# Antibody Fv variants against a Bacillaceae DUF1659 domain-containing protein

Target: MANLEHKHAVLKLYFEGEVTEDGKMRTKSKSYRNLRANVTADQLETVAVSLSSFSDSVYIGAEKIETMQVI

Starting Fv, with heavy (HC) and light (LC) chains each numbered sequentially: VH: QVQLQQSGAEVKKPGESLKISCEASGYNFTSGRIGWVRQMPGKGLEWMGIIYPKNSDTRYSPPFQGQVTITADRSITTAYLEWSSLKASDTAMYYCAREPTRRSGEYESPWGQGTLVTVSS VL: DIQMTQSPDSLAVSLGERATINCESSQTLLITEFGLNFLAWYQQKPGQPPKLLISWADFRASGVPDRFSGSGSGTSFTLTISSLQAEDVAVYYCQQYLSTPRTFGQGTRLEIK

Predicted starting complex, target first:
């Protein structure tokens, strides 16, 4: 029986970066690796907002990037 | 200066509606969350709910879900707590508070001065 | 829901002596990957709004005297006042802000003996 099991997860926060000469906004990111499967979505959202407040840069949003092992 | 300024005390009757305000100043209103806390006379602190003004994501403690509405207006940096129909048991002090943050050289989690709501016949 | 339990409910301490207030959470407040405990301590003096003393379990807020310190991690936390002053008479609350709903401890009343 095949299954997908949690292997790794990363929480990635995105911030406004520098404005280029043509007026486009670049984005910057900060990644927090080794995120365990048992951190709930509610907790992740709280953590992302809290961590974003530590930065002087304008916070855009966050992503969870999860790698699953096929077994 | 980081401040939360609440609207003034209210005396209401059961069944009336009420919307109280919490105006933020001195920081980026969308950079953190603002919560509402109830304190009944002589009692401890009860967390009611919270809003993230950046996207209006709102969460409630179960006893208050469906009983109050929390909103924010980014254009005037103000959060609101609203009842559609007050009960005598809503008599309490209500605080708004910014959820704790940490910044280099600056640290704040201000609380508003409180809004006393009295609901009596 | 994460329950927060404080001990003791009330405490009387002589001026200049050490006061210790404990807070236990029913679930861990530590997210190991970020090294943060989502725990705050508040002080509420009679007739005043609460005031933040400690965030992230051990980070003293701006303007809070050095005699206040927070310690602990995971599910067990302590607020310590190293040399009690008259103005420290208040009710102290711990609060978790990791999970919805946020929850406060029941409060600890601190008095001068």
């Amino acid at each position: 029986m095949a299954n997908l099991e949690h292997k790794h997860a990363v929480l990635k926060l995105y911030f406004e970066g520098e404005v280029t000469e043509d007026g486009k906004m670049r984005t910057k990111s900060k990644s927090y690796r080794n995120l365990r499967a048992n951190v709930t979505a509610d907790q992740l959202e709280t953590v992302a907002v809290s961590l974003s407040s530590f930065s002087d840069s304008v916070y855009i949003g966050a992503e969870k990037i999860e790698t699953m092992q096929v077994i | 200066q980081v401040q939360l300024q609440q609207s003034g005390a209210e005396v209401k009757k059961p069944g009336e509606s009420l919307k109280i305000s919490c105006e933020a100043s001195g920081y980026n209103f969308t950079s953190g969350r603002i919560g509402w806390v109830r304190q009944m006379p002589g009692k401890g602190l009860e967390w009611m709910g919270i809003i993230y003004p950046k996207n209006s994501d709102t969460r409630y403690s179960p006893p208050f879900q469906g009983q109050v509405t929390i909103t924010a207006d980014r254009s005037i940096t103000t959060a609101y707590l609203e009842w559609s129909s007050l009960k005598a048991s809503d008599t309490a002090m209500y605080y708004c508070a910014r959820e704790p943050t940490r910044r280099s050289g600056e640290y704040e989690s201000p609380w508003g001065q409180g809004t006393l709501v009295t609901v009596s016949s | 829901d994460i329950q927060m339990t404080q001990s003791p409910d009330s405490l009387a301490v002589s001026l200049g002596e050490r006061a210790t207030i404990n807070c236990e959470s029913s679930q861990t407040l530590l997210i190991t990957e970020f090294g943060l405990n989502f725990l705050a301590w508040y002080q509420q003096k009679p007739g005043q709004p609460p005031k933040l003393l400690i965030s992230w379990a051990d980070f003293r807020a701006s303007g809070v005297p050095d005699r206040f310190s927070g310690s602990g991690s995971g599910t067990s936390f302590t607020l310590t006042i190293s040399s009690l002053q008259a103005e420290d008479v208040a009710v102290y609350y711990c609060q978790q802000y990791l999970s919805t709903p946020r929850t406060f401890g029941q409060g600890t009343r601190l008095e001068i003996k």

All structures and binding effects here are inferred by computation, not observed.

## HC Arg33→Phe + HC Tyr107→Phe + LC Leu30→Val

Problem. HC Arg33 salt-bridges target Glu45, hydrogen-bonds to Thr46 and touches Val49; the other two lack steady contacts. Would discarding this variant mean missing a better predicted binder?

Solution. Yes, it is predicted to bind better and becomes the running best. HC Phe33 lies against target Thr46 and Val49, LC Val30's backbone hydrogen-bonds to target Arg36, and HC Phe107 makes no lasting contact. No substitution can be credited alone.

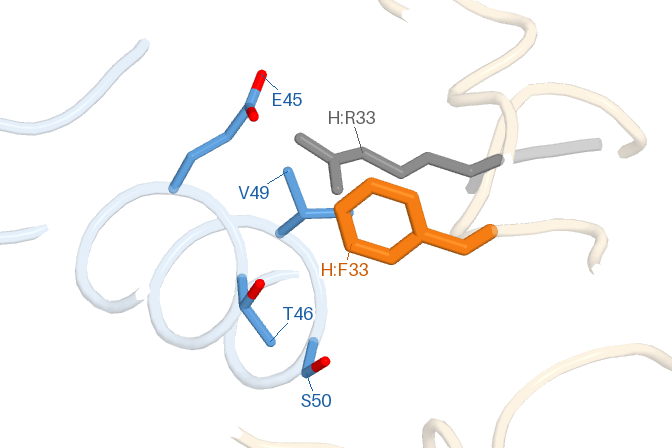
HC Arg33→Phe (old side chain gray, new orange) with target Glu45, Thr46, Val49 and Ser50 (blue). Dashes in these pictures mark polar contacts in a single prediction; only those that persist from model to model count as bonds in the text.

## LC Trp56→Tyr

Problem. LC Trp56, in CDR-L2, rests against target Phe54. Would swapping in tyrosine improve predicted binding?

Solution. Yes, a computed improvement, and the new running best. Tyrosine keeps the Phe54 contact and hydrogen-bonds to target Ser50. Its ring and hydroxyl probably suit this helix, where a polar side chain sits one turn from an aromatic one.

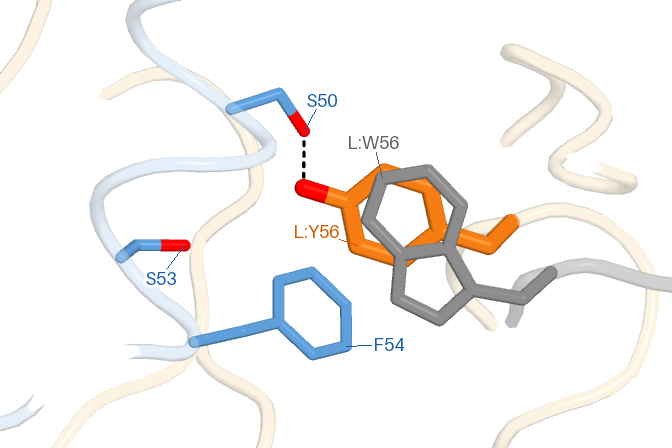
LC Trp56→Tyr with target Ser50, Ser53 and Phe54.

## HC Phe33→Arg + HC Arg102→Lys + LC Phe59→Ile

Problem. HC Phe33 touches target Glu45, Thr46 and Val49. HC Arg102 packs and hydrogen-bonds at target Ser53 and Phe54, while LC Phe59 lacks steady contacts. Does this variant reduce the modelled hold?

Solution. Yes, the modelled hold is reduced. HC Arg33 regains its polar contacts, but HC Lys102 lacks arginine's hydrogen bond to the target Phe54 backbone, a possible cost. HC Arg59 also loses its salt bridge with target Glu45.

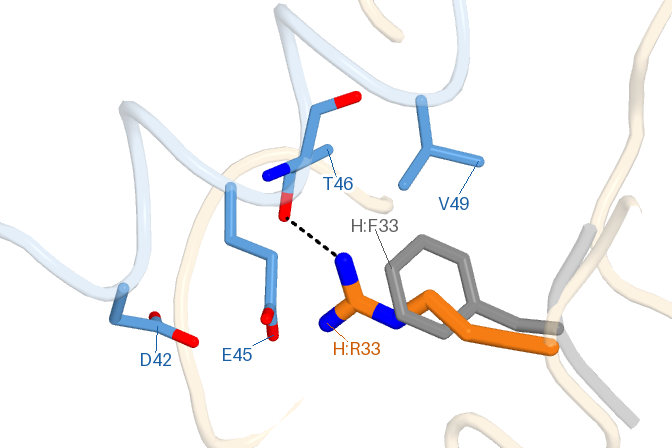
HC Phe33→Arg with target Asp42, Glu45, Thr46 and Val49.

## HC Phe33→Pro + LC Phe38→Trp + LC Leu98→Lys

Problem. HC Phe33 covers target Glu45, Thr46 and Val49; LC Phe38 covers target Thr46, Val47 and Ser50; LC Leu98 touches target Gln43. Assess whether this variant damages predicted binding.

Solution. It does, severely, and no reliable complex emerges. All three positions face one target helix, so lost packing, added bulk or the new charge could each be responsible.

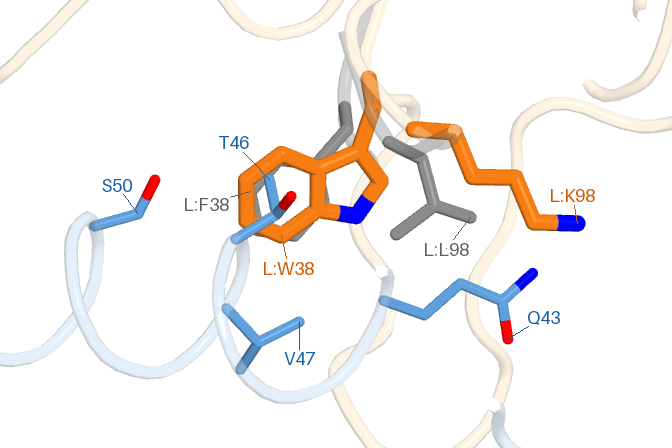
LC Phe38→Trp and LC Leu98→Lys with target Gln43, Thr46, Val47 and Ser50.

## HC Arg102→Asp + LC Val30→Met + LC Phe38→Met

Problem. HC Arg102 grips target Ser53 and Phe54, LC Val30 grazes target Arg36, and LC Phe38 covers target Thr46, Val47 and Ser50. How should this variant rank against the running best?

Solution. Far below it in predicted binding. HC Asp102 only brushes target Ser53, LC Met38 only brushes target Thr46 and Ser50, and LC Met30 makes no steady contact. Losing the long arginine and the flat ring together probably removes too much packing.

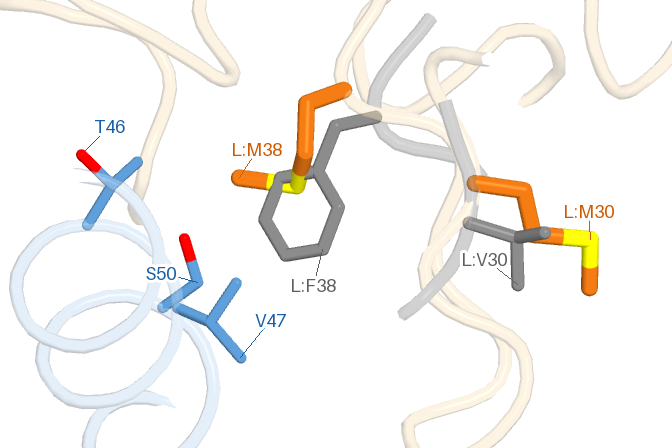
LC Phe38→Met and LC Val30→Met with target Thr46, Val47 and Ser50.

## HC Lys54→Leu + LC Glu33→Lys + LC Thr100→Arg

Problem. HC Lys54 packs against target Tyr59 and Ile60 and hydrogen-bonds to their backbone. LC Glu33 touches target Asn34, and LC Thr100 hydrogen-bonds to target Asp42. Will this variant engage more strongly?

Solution. No, far less strongly in the model. LC Arg100 salt-bridges target Asp42 and Glu45, but HC Arg59 loses both partners, suggesting competition. HC Leu54, lacking lysine's amino group, loses contact. LC Lys33 still touches target Asn34, perhaps uncomfortably near target Arg36.

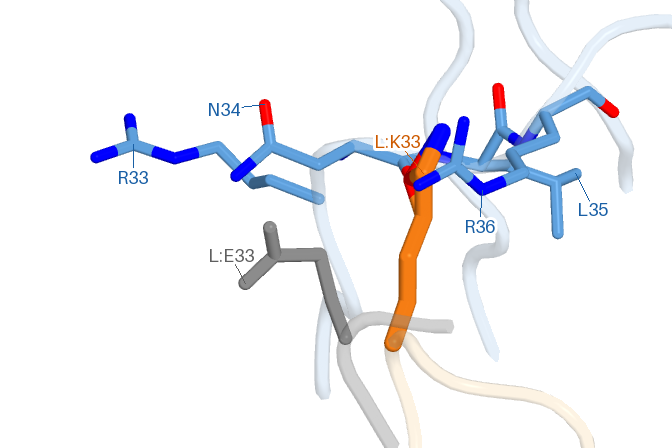
LC Glu33→Lys with target Arg33, Asn34, Leu35 and Arg36.

## HC Phe33→Tyr + HC Arg102→Tyr + LC Tyr56→Trp

Problem. HC Phe33 covers target Glu45, Thr46 and Val49. HC Arg102 engages target Ser53 and Phe54, and LC Tyr56 engages target Ser50 and Phe54. Would discarding this variant forfeit a better binder?

Solution. No, drop it; predicted binding declines. HC Tyr33 adds a hydrogen bond to target Glu45, but LC Trp56 loses target Ser50 and HC Tyr102 loses the target Phe54 backbone bond. Tryptophan is a likely contributor, given the earlier comparison at LC 56 alone.

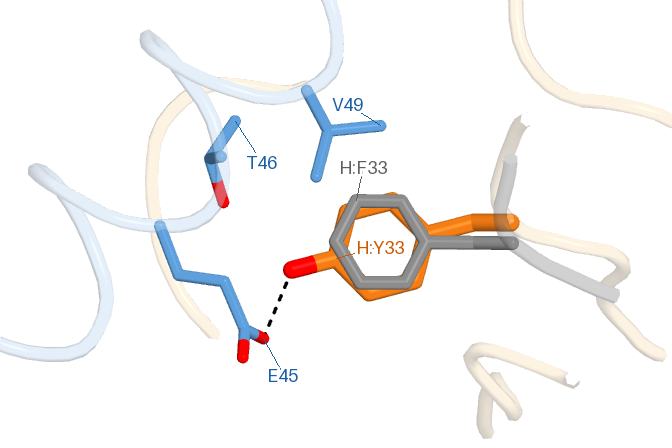
HC Phe33→Tyr with target Glu45, Thr46 and Val49.

## HC Tyr52→Met + LC Tyr56→Gly + LC Leu98→Asn

Problem. HC Tyr52 touches target Val49, LC Tyr56 engages target Ser50 and Phe54, and LC Leu98 meets target Gln43. Would this variant improve on the running best?

Solution. No, it is a large predicted setback, with no dependable binding arrangement. Removing two rings and a leucine plausibly strips support along the helix, though their effects cannot be separated.

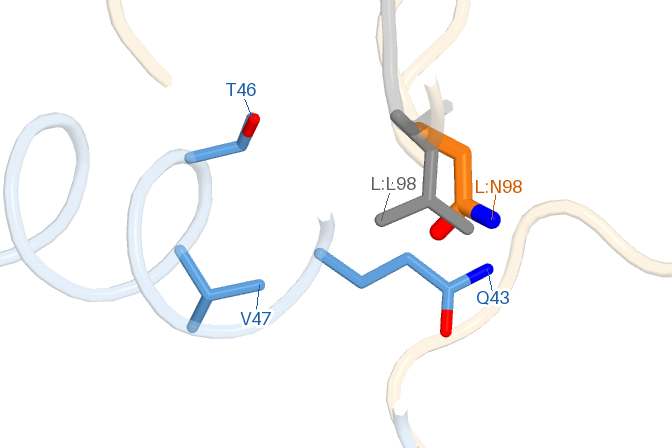
LC Leu98→Asn, overlaid on the earlier design's pose, with target Gln43, Thr46 and Val47.

## HC Phe33→Arg + HC Arg103→Ile + LC Phe59→Ile

Problem. HC Phe33 covers target Glu45, Thr46 and Val49; the other two lack steady contacts. Does this variant loosen the modelled hold?

Solution. No, the modelled hold becomes firmer, making this the running best. HC Arg33 hydrogen-bonds to target Thr46, and neither isoleucine makes steady contact. HC Arg102 gains a salt bridge with target Asp56, and LC Arg102 with target Asp42. The earlier variant sharing HC Arg33 and LC Ile59 fared worse, so keeping HC Arg102, introducing HC Ile103, or both probably make the difference.

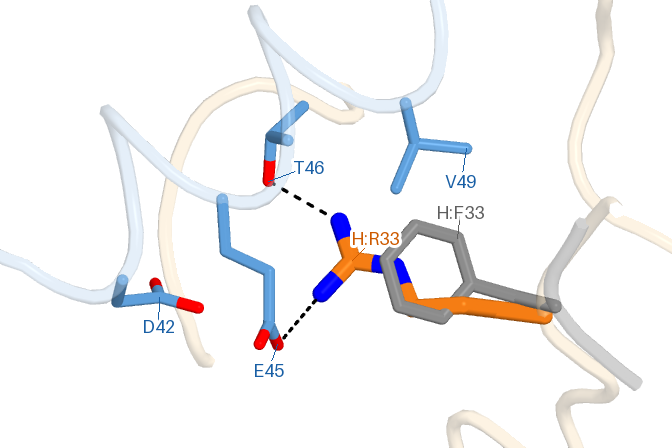
HC Phe33→Arg with target Asp42, Glu45, Thr46 and Val49.

## HC Tyr52→Leu + LC Val30→Leu + LC Tyr56→Trp

Problem. HC Tyr52 lies against target Glu45 and Val49, LC Val30 grazes target Arg36, and LC Tyr56 engages target Ser50 and Phe54. Assess whether this variant harms binding.

Solution. It does; computed binding suffers greatly. HC Leu52 loses target Val49 and scarcely reaches Glu45, LC Trp56 again loses target Ser50, and LC Leu30 stays marginal. The two lost tyrosines are the likelier causes.

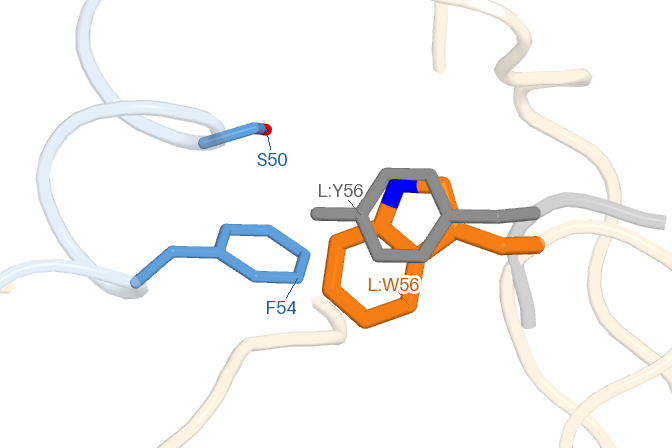
LC Tyr56→Trp with target Ser50 and Phe54.

## LC Val30→Gly

Problem. LC Val30, in CDR-L1, only grazes target Arg36. How should glycine here rank against the running best?

Solution. About level in predicted binding, so valine stays. Glycine makes the same marginal contact, suggesting that this side chain contributes little.

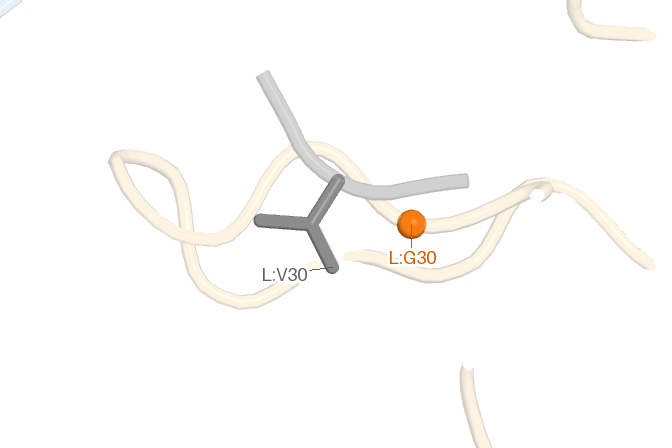
LC Val30→Gly, with no target residue close enough to draw.

## LC Tyr97→Phe

Problem. LC Tyr97, in CDR-L3, just brushes target Thr46. Will removing its hydroxyl let the binder engage more strongly?

Solution. No, less strongly in the prediction. Phenylalanine brushes target Thr46 and Ser50, which does not explain the decline. LC Arg102 loses its salt bridge with target Asp42 while HC Arg59 gains one, so the effect may be indirect.

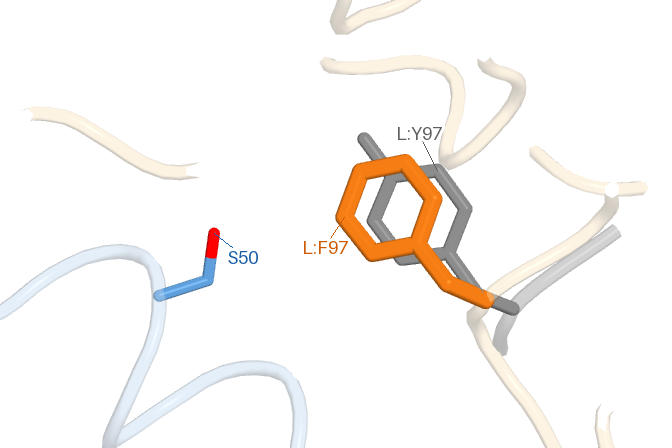
LC Tyr97→Phe with target Ser50.

## HC Thr101→Arg

Problem. HC Thr101, in CDR-H3, sits against target Ser53. Would passing over arginine here mean missing a better binder?

Solution. No, predicted binding falls sharply, and the model finds no convincing complex. A long, charged side chain probably cannot fit where compact threonine meets the helix.

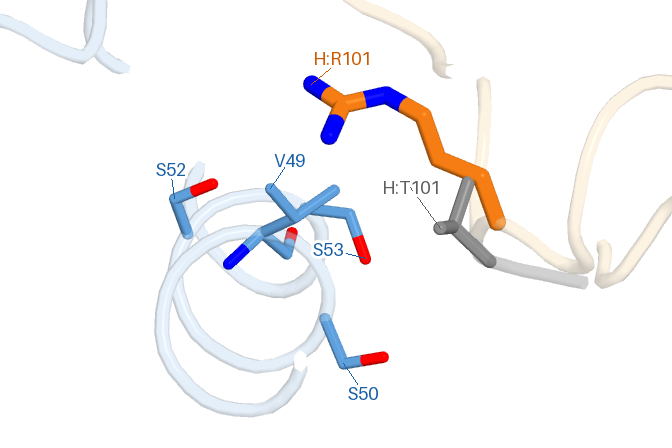
HC Thr101→Arg, overlaid on the earlier design's pose, with target Val49, Ser50, Ser52 and Ser53.

## LC Tyr56→Met + LC Leu98→Thr + LC Ser99→Ile

Problem. LC Tyr56 engages target Ser50 and Phe54. LC Leu98 touches target Gln43, to which LC Ser99 hydrogen-bonds. Would adopting this variant be an improvement?

Solution. No, it is a major computed setback, leaving the binder's placement uncertain. Neither methionine nor isoleucine offers a hydroxyl, so hydrogen bonds at both ends of the helix are probably lost.

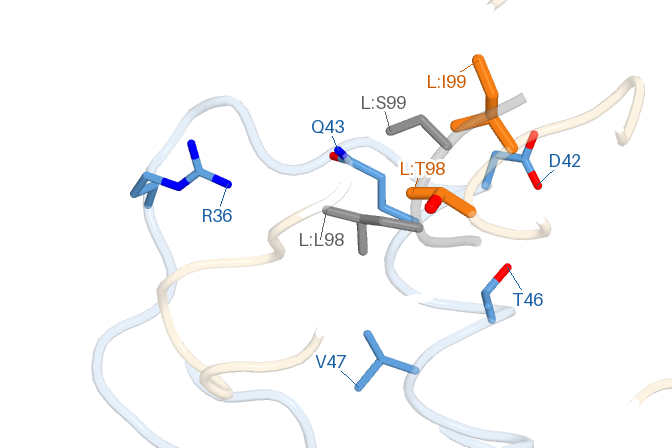
LC Leu98→Thr and LC Ser99→Ile with target Arg36, Asp42, Gln43, Thr46 and Val47.

## LC Phe34→Trp

Problem. LC Phe34, in CDR-L1, rests against Tyr32 on a target strand. Does tryptophan reduce the hold?

Solution. No, the predicted hold is essentially unaffected, and phenylalanine stays. The larger ring also reaches target Val47 and Leu51, so there appears to be room, but the extra contact brings no clear benefit.

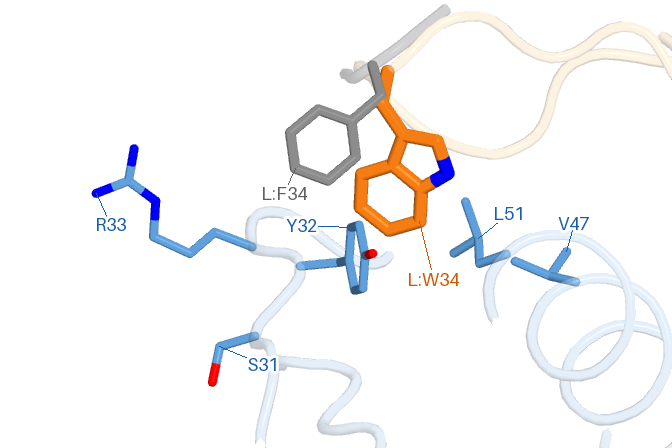
LC Phe34→Trp with target Ser31, Tyr32, Arg33, Val47 and Leu51.

## HC Phe107→Tyr

Problem. HC Phe107, in CDR-H3, now touches target Phe54. Assess whether restoring tyrosine damages binding.

Solution. It doesn't; predicted binding is stable, and the running best stands. Either ring meets target Phe54, so the hydroxyl seems unimportant.

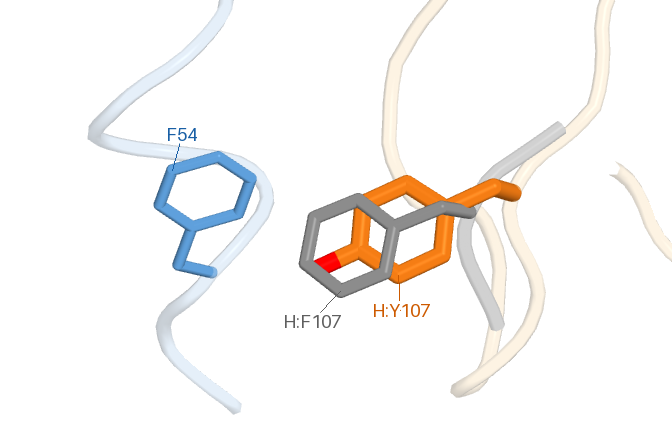
HC Phe107→Tyr with target Phe54.

## What the predictions favor

The overall best carries HC Arg103→Ile + HC Tyr107→Phe + LC Leu30→Val + LC Trp56→Tyr + LC Phe59→Ile. It is predicted to bind far better than the starting Fv, with moderate confidence in its interface.

Final sequence: VH: QVQLQQSGAEVKKPGESLKISCEASGYNFTSGRIGWVRQMPGKGLEWMGIIYPKNSDTRYSPPFQGQVTITADRSITTAYLEWSSLKASDTAMYYCAREPTRISGEFESPWGQGTLVTVSS VL: DIQMTQSPDSLAVSLGERATINCESSQTLVITEFGLNFLAWYQQKPGQPPKLLISYADIRASGVPDRFSGSGSGTSFTLTISSLQAEDVAVYYCQQYLSTPRTFGQGTRLEIK

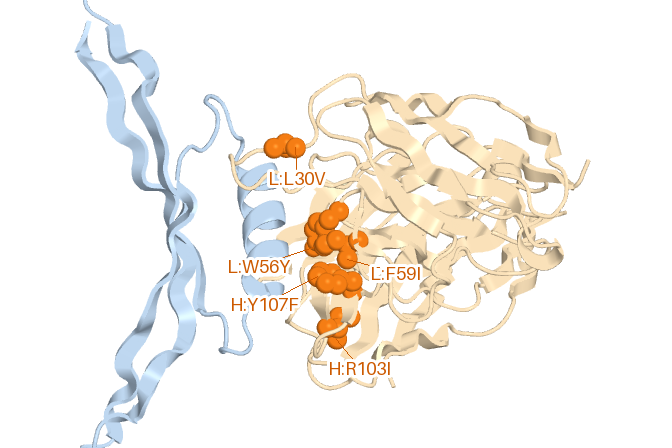
The final complex, with the target pale blue, the binder pale orange and side chains differing from the start as orange spheres.

The predictions favor a binder that follows the target helix from Asp42 to Phe54. The clearest preference is tyrosine at LC 56, hydrogen-bonding to target Ser50 while packing against Phe54. Single substitutions also support compact threonine at HC 101 and tyrosine at LC 97.

Evidence from combined substitutions is less certain. It favors rings at HC Tyr52 and LC Phe38 along the helix, HC Arg102 reaching target Phe54 and Asp56, and HC Lys54 bonding to the target Ile60 backbone. Near target Asp42 and Gln43, it favors LC Leu98 with the small hydroxyl residues LC Ser99 and Thr100. HC 33 can accommodate arginine or phenylalanine, depending on context. Either ring tested serves at LC 34 and HC 107, and LC 30 tolerates glycine.

The predictions argue against tryptophan at LC 56, arginine at HC 101, stripping rings from the helix contacts, and assuming that extra salt bridges or packing must strengthen binding.